A tryptophan on a surface loop, next to a tyrosine, marks this site on the DUF6908 domain-containing protein from Bacteroidota. The binder is a 64-residue minibinder whose N-terminal loop runs along a target strand and leads into two helices. Every structure and outcome here is a computed view of the interface, and none was measured at the bench.

Target sequence: MKALNQFSTKIFCELLDRMQGKQHLKIINEPFMPLTIERIGNIYWENGQLVSLCHYYQQNGDLMQDPEMCFVFVDQREKDKTAYEKVMIVPYLYQQANLGIYQESMLFKNDVVVHCDTDLQAEQTNFANQWLQNIVEQGFLKNGQIQPS

Starting binder: RRYRREVDLSEEETFENLVAIFFWPFAYLSGGNGDASEEELKERAIKEAEKALEYIREEEEKRQ

Co-folded model of the target and the binder:
Amino acid sequence: MKALNQFSTKIFCELLDRMQGKQHLKIINEPFMPLTIERIGNIYWENGQLVSLCHYYQQNGDLMQDPEMCFVFVDQREKDKTAYEKVMIVPYLYQQANLGIYQESMLFKNDVVVHCDTDLQAEQTNFANQWLQNIVEQGFLKNGQIQPS
Amino acid sequence: RRYRREVDLSEEETFENLVAIFFWPFAYLSGGNGDASEEELKERAIKEAEKALEYIREEEEKRQ
Repeated sequence: MKALNQFSTKIFCELLDRMQGKQHLKIINEPFMPLTIERIGNIYWENGQLVSLCHYYQQNGDLMQDPEMCFVFVDQREKDKTAYEKVMIVPYLYQQANLGIYQESMLFKNDVVVHCDTDLQAEQTNFANQWLQNIVEQGFLKNGQIQPS
Repeated sequence: RRYRREVDLSEEETFENLVAIFFWPFAYLSGGNGDASEEELKERAIKEAEKALEYIREEEEKRQ
């Protein structure tokens, strides 16, 4: 398995902090597709949370993922919130509606991860590192307008 | 719902997978501190795998 690098981990944590404990956040940053962040569950693993990160566009009234990724998020920081080495973020799902792509690198029994395709999972991490870099460069953290739900 | 795909594994395969799966985050999150041996991390992973297997059994009983 491969976790996000330290830069990506910091950016992901900043996105989560902007949720302020809510379950869903939408960031609008024209002319780019809106970005959403959503807490989608818990897992047994180290009190982890499941989080979705998604760009959407609309086609004939349908919301189309381009892309969506889901992550296991484990945060063992205590008082030092800059201790990002104590945060583990691992993507496990990639989908992209316009290409017909739906790839799951982890399989479950209930809330427990019981299988991992390690090569696919590592590729998802490589993509997510680049995607989070793009999100920063496009100004989502600097210029984005938040629509809390 | 569609964010978690279920799999049908035997208990033996499930346990073996869980040991490997729990070993990785213990090694990752303890990395750089250096005090835990590989054997200590494996023992912790085995204990967590046993707990997780029991959790799975309990959750499946609730679904009857």

Each mutant makes one change to the incumbent, the best design so far, and is compared with it.

## Mutant 1: W24G

Once W24G is made, the binder is predicted to grip the target more loosely than the incumbent does. In the first helix, W24 lies against target M1, K2, A3, M88 and V90 and hydrogen-bonds to the M1 backbone. Glycine makes no lasting contact. Binder P25 and F26 pick up target M1, but apparently cannot replace the indole, and glycine may also weaken the helix. W24 stays.

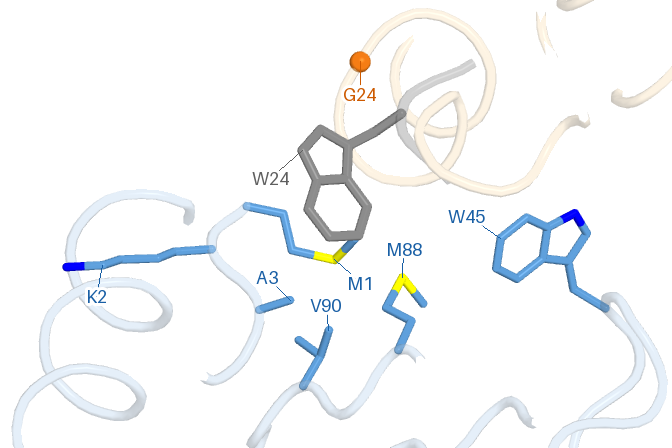
W24G near target M1, M88 and V90, with the old side chain gray, the new one orange and target residues blue. Here and below, any dashes link polar atoms that lie close in one sampled model; some don't hold up in repeat predictions, and the text doesn't count them.

## Mutant 2: I21R

Predicted binding after I21R is sharply reduced. The isoleucine, also in the first helix, sits among target M1, V113, V114 and H115. Arginine keeps M1 and V113 and reaches C116, but leaves V114 and H115. A charged group with no acidic partner is probably costly on this largely nonpolar patch, and the change is dropped.

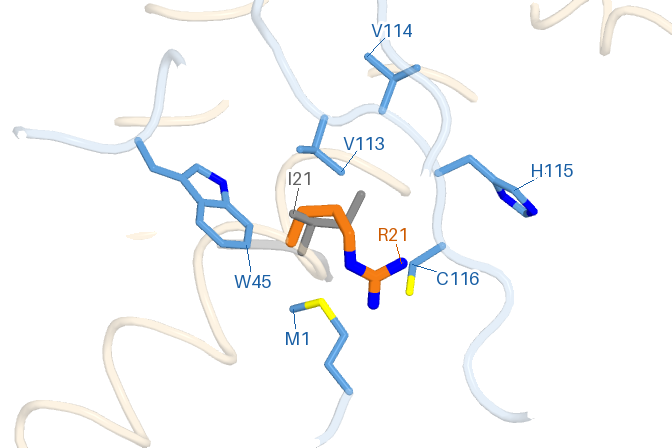
I21R beside target M1, V113, V114, H115 and C116.

## Mutant 3: L29F

Engineered into the incumbent, L29F is predicted to tighten binding. Leucine at this first-helix position touches target Q76 and K86. Phenylalanine extends that to V74, V87 and M88, while binder Y28 and R4 gain hydrogen bonds to the backbones of target V87 and N42, respectively. The ring seems to cover nonpolar surface that leucine leaves open. This mutant becomes the incumbent.

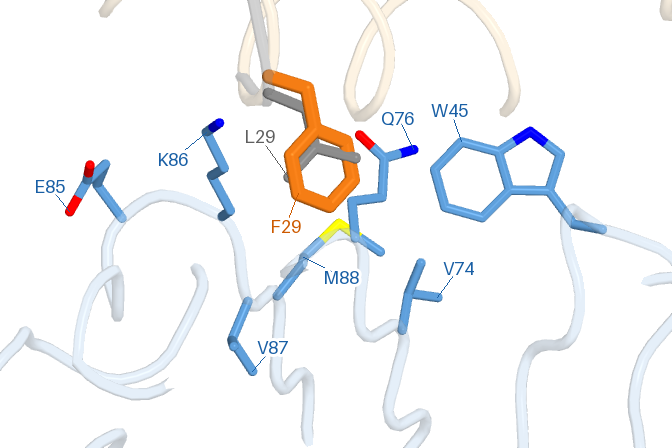
L29F with target V74, Q76, K86, V87 and M88.

## Mutant 4: L18F

If you make L18F, predicted binding goes down steeply. L18 rests on target V114 from the first helix, and the ring adds V112. However, the hydrogen bonds from binder T14 to target K109 and from binder Y3 to target E68 disappear. Despite a new salt bridge between binder E60 and target K109, the extra bulk may unseat the binder. Leucine is retained.

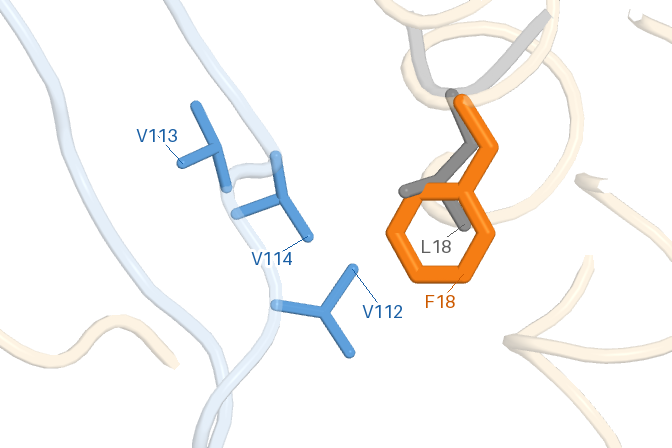
L18F against target V112, V113 and V114.

## Mutant 5: L9F

For L9F, the affinity prediction points down. L9, in the loop before the first helix, hydrogen-bonds to target K109 through its backbone. Phenylalanine keeps that bond and adds packing against target V114 and H115, while binder R4 loses its bond to target N42. The contacts do not readily explain the decline. The incumbent stands.

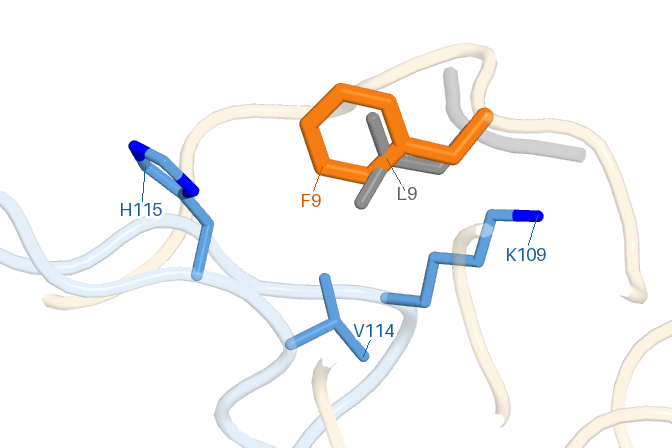
L9F near target K109, V114 and H115.

## Mutant 6: L9A

With L9A in place, predicted binding falls. The backbone bond to target K109 goes, and further along the loop, binder Y3 lets go of target Y92 and binder R4 of target N42 and L50. Since both a larger and a smaller residue do worse, leucine may be the size that holds this loop in position. It remains.

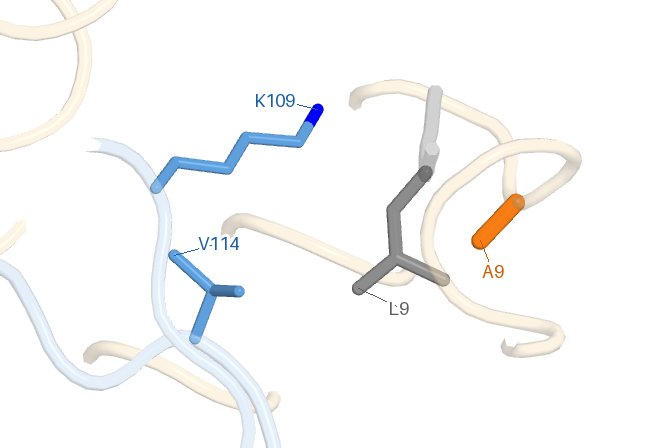
L9A alongside target K109 and V114.

## Mutant 7: N17L

Once N17L is made, the modelled grip is far looser than the incumbent's. From the first helix, N17 hydrogen-bonds to the backbone of target V114, a residue that leucine can only lean on. Binder Y3 also loses its bonds to target E68 and Y92. Covering a backbone polar group without pairing it is a likely penalty, even beside a valine. The change is discarded.

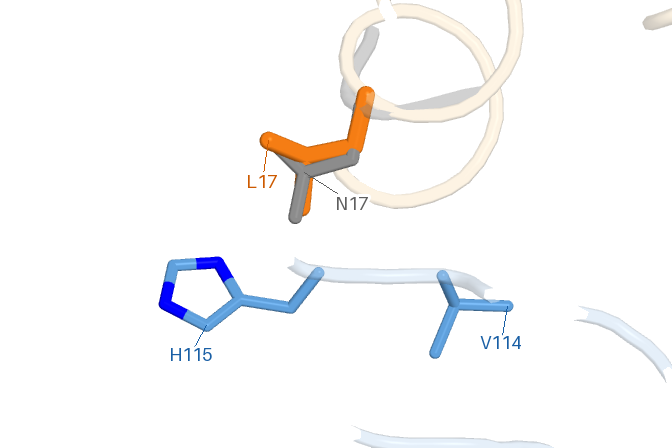
N17L next to target V114 and H115.

## Mutant 8: A52R

Binding after A52R is predicted to be greatly reduced. A52, in the second helix, only grazes target Y44 and V112. Arginine presses against both and hydrogen-bonds to the Y44 backbone, but binder Y55 loses its bond to target D111. The gap may be too narrow for a long, charged side chain, whatever contacts it adds. Alanine is kept.

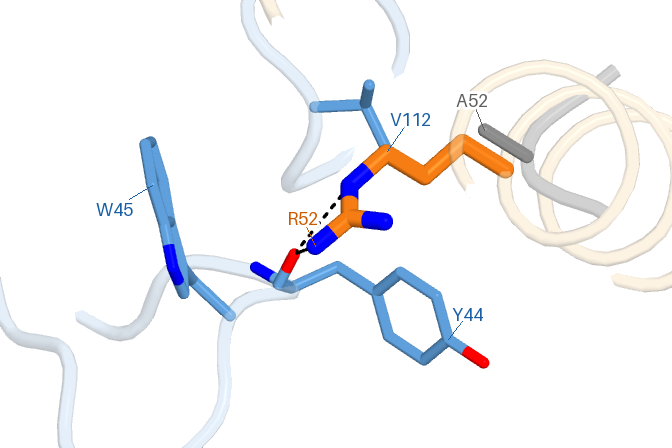
A52R facing target Y44, W45 and V112.

## Mutant 9: T14L

Introduced into the incumbent, T14L loosens binding in the prediction. Early in the first helix, T14 hydrogen-bonds to target K109 and touches V114. Leucine contacts both but has no hydroxyl, and binder L9 loses its backbone bond to K109 too. New contacts along the loop evidently do not make up for leaving the lysine without these partners. T14 stays.

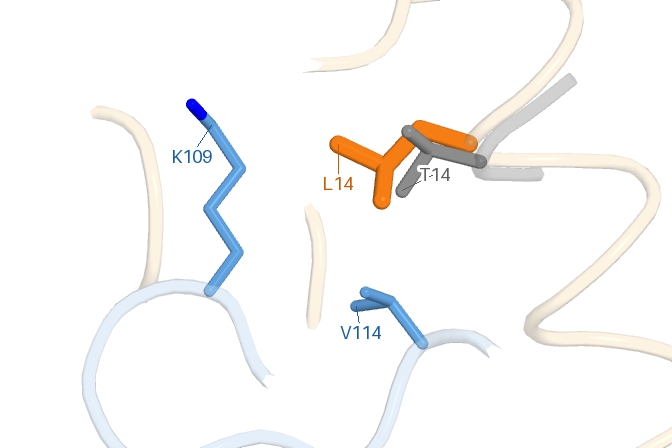
T14L with target K109 and V114.

## Mutant 10: F29I

If you make F29I, expected binding goes down. Isoleucine holds target Q76 and M88 but gives up V74, K86 and V87, and the bond from binder Y28 to the V87 backbone vanishes. The shorter, β-branched side chain probably cannot span the surface as the ring does. The incumbent keeps F29.

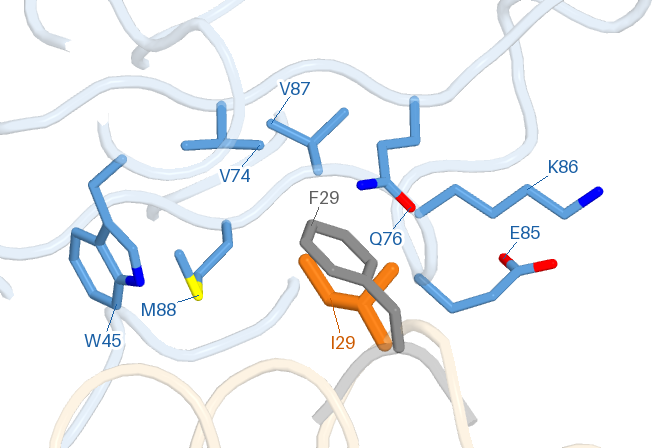
F29I among target V74, Q76, K86, V87 and M88.

## Mutant 11: L9D

L9D registers a drop in computed affinity. Aspartate merely brushes target K109 and H115, forming no salt bridge and losing the backbone bond. Binder Y3 loses its bond to target E68, and binder R4 slips from target N42 and L50. All three replacements for L9 disturb contacts several residues away, which suggests a role in shaping the loop. Leucine stays again.

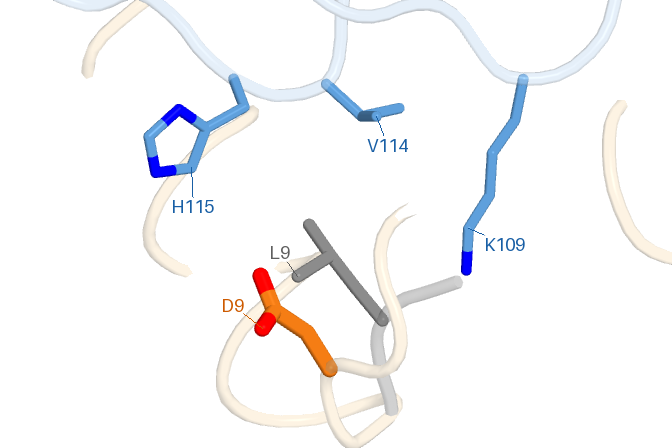
L9D close to target K109, V114 and H115.

## Mutant 12: F22M

With F22M in place, predicted binding stays about level. F22, in the first helix, lies against target W45, the loop tryptophan. Methionine keeps that contact and adds the neighboring Y44. A flexible hydrophobic side chain appears to serve as well as a ring here, but with no clear gain, the change is not adopted.

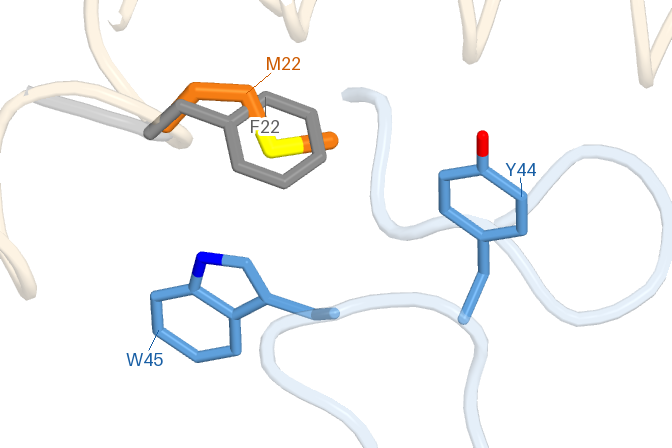
F22M beside target Y44 and W45.

## Mutant 13: P25A

Once P25A is made, the binder is expected to hold the target more tightly than the incumbent does. Proline touches target W45 and M88, and alanine only W45. Yet binder I21 regains target M1, binder Y28 settles against target V87, and binder E48 hydrogen-bonds to W45. Proline interrupts helical hydrogen bonding, so removing it may let the first helix seat better. This is the new incumbent, carrying L29F and P25A.

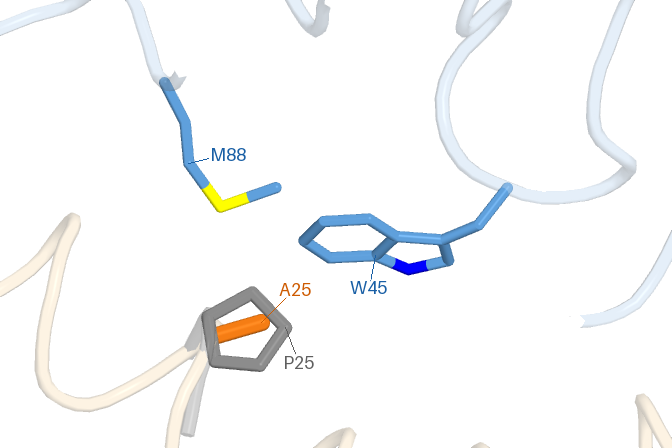
P25A near target W45 and M88.

## Mutant 14: E48S

Predicted binding after E48S is essentially unchanged. E48 reaches from the second helix to touch and hydrogen-bond with target W45. Serine has no stable contact, and binder F29 also parts from W45. The glutamate's bond may be worth little because water can replace it. The incumbent keeps E48.

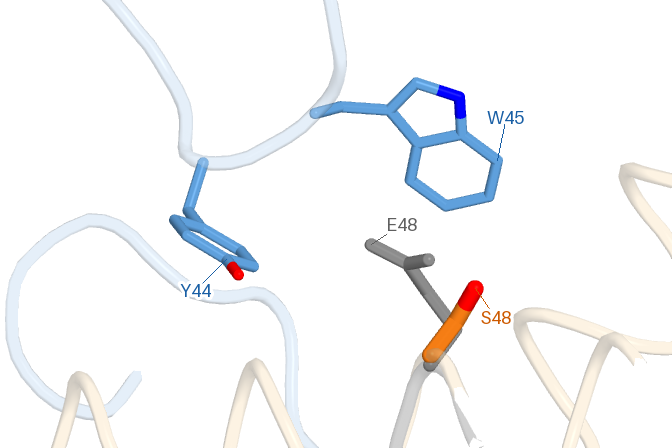
E48S opposite target Y44 and W45.

## Mutant 15: F29L

Built into the incumbent, the reversion F29L is predicted to preserve binding. Leucine touches target W45, Q76, K86 and M88 but misses V74 and V87, and binder Y28 releases V87. The contacts do not explain why the ring's earlier advantage fades. With A25 present, leucine now reaches W45 and M88, so the value of the ring may depend on how the helix sits. F29 is carried forward.

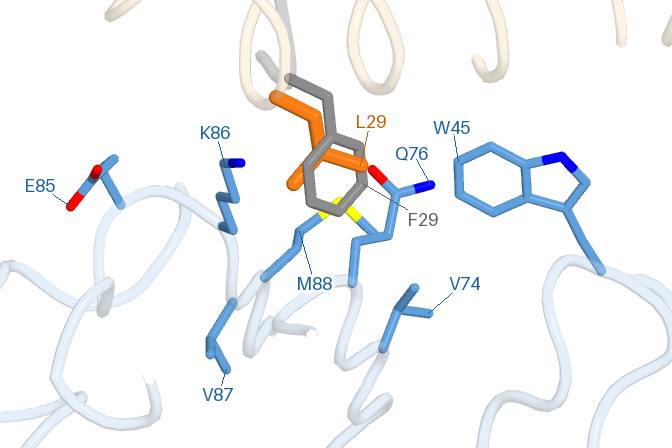
F29L with target W45, V74, Q76, K86, V87 and M88.

## Mutant 16: R4Q

If you make R4Q, predicted binding goes up. In the N-terminal loop, R4 lies against target L50, F108 and D111 and hydrogen-bonds to the N110 backbone. Glutamine keeps all but D111, while binder Y3 gains target Y102 and binder L9 gains target V114. A shorter, neutral side chain may sit more comfortably by the leucine and phenylalanine and let the loop settle. The mutant takes over as incumbent.

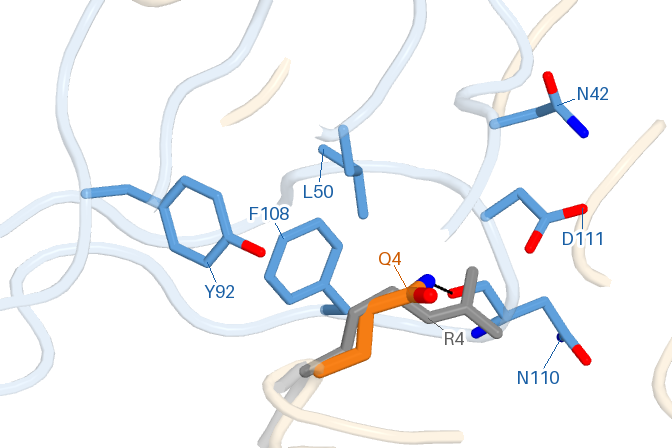
R4Q among target L50, F108, N110 and D111.

## Mutant 17: Y55H

For Y55H, the affinity prediction is roughly flat. Y55, in the second helix, contacts target Y44 and V112. Histidine keeps Y44 and trades V112 for a bond to the N110 backbone. Target K109 loses its bonds to binder L9 and T14 but gains a salt bridge with binder D8. The gains and losses seem to cancel, and Y55 remains.

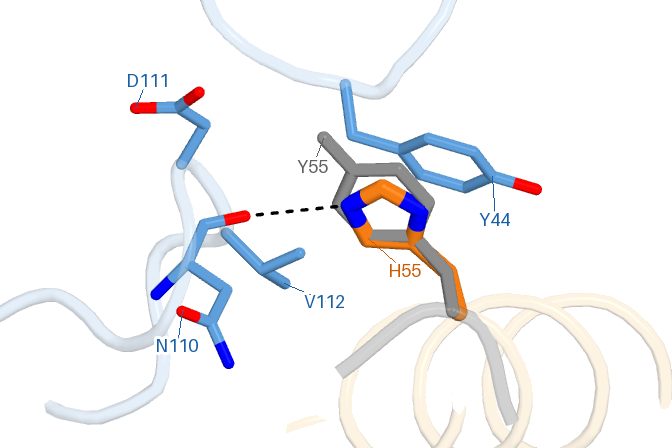
Y55H near target Y44, N110, D111 and V112.

## Mutant 18: R63K

With R63K in place, modelled binding holds about steady. At the end of the second helix, arginine and lysine each hydrogen-bond to target N110, so either long donor appears adequate. The incumbent is unchanged.

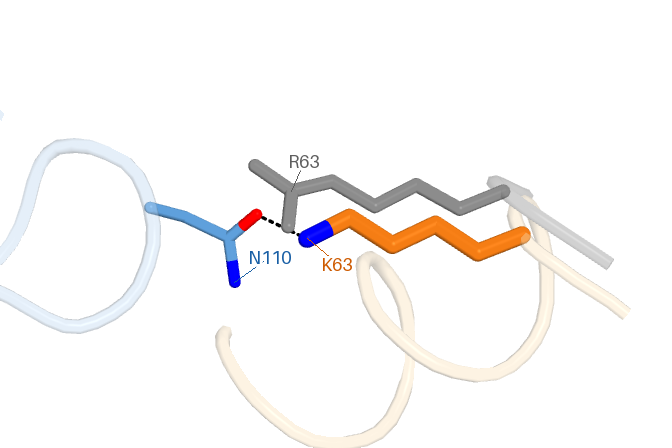
R63K beside target N110.

## What the target wants

The best design carries R4Q, P25A and L29F. It is predicted to bind far better than the starting binder, with a confidently modelled interface.

Final binder: RRYQREVDLSEEETFENLVAIFFWAFAYFSGGNGDASEEELKERAIKEAEKALEYIREEEEKRQ

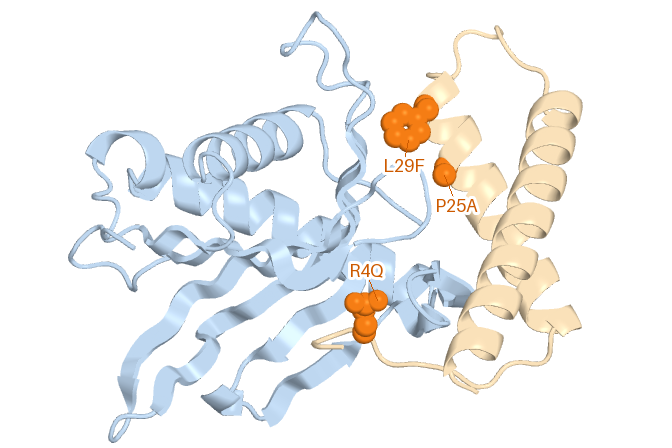
The final complex, with the target pale blue, the binder pale orange and side chains that differ from the start as orange spheres.

The predictions favor a first helix that brings hydrophobic side chains of the right size: W24 over target M1, M88 and V90, I21 by target V113 and V114, and L18 on V114. They prefer alanine to proline at binder position 25. Position 29 takes phenylalanine, or leucine once A25 is present, while isoleucine did worse in its only test.

Beside that packing, the predictions favor polar partners: binder N17 for the target V114 backbone and binder T14 for target K109. The loop does best with leucine at position 9 and glutamine at 4. Binder Y3, R5 and V7 were never varied, but they hold the loop to the target in the model, the latter two through backbone pairing with F108. Binder positions 22, 48, 55 and 63 each tolerate the one substitution tried.

The predictions argue against arginine at binder positions 21 and 52, a ring at 18, glycine at 24, and leucine at 14 or 17. Added contacts alone are a poor guide, since several mutants touch more of the target and are still predicted to bind less well.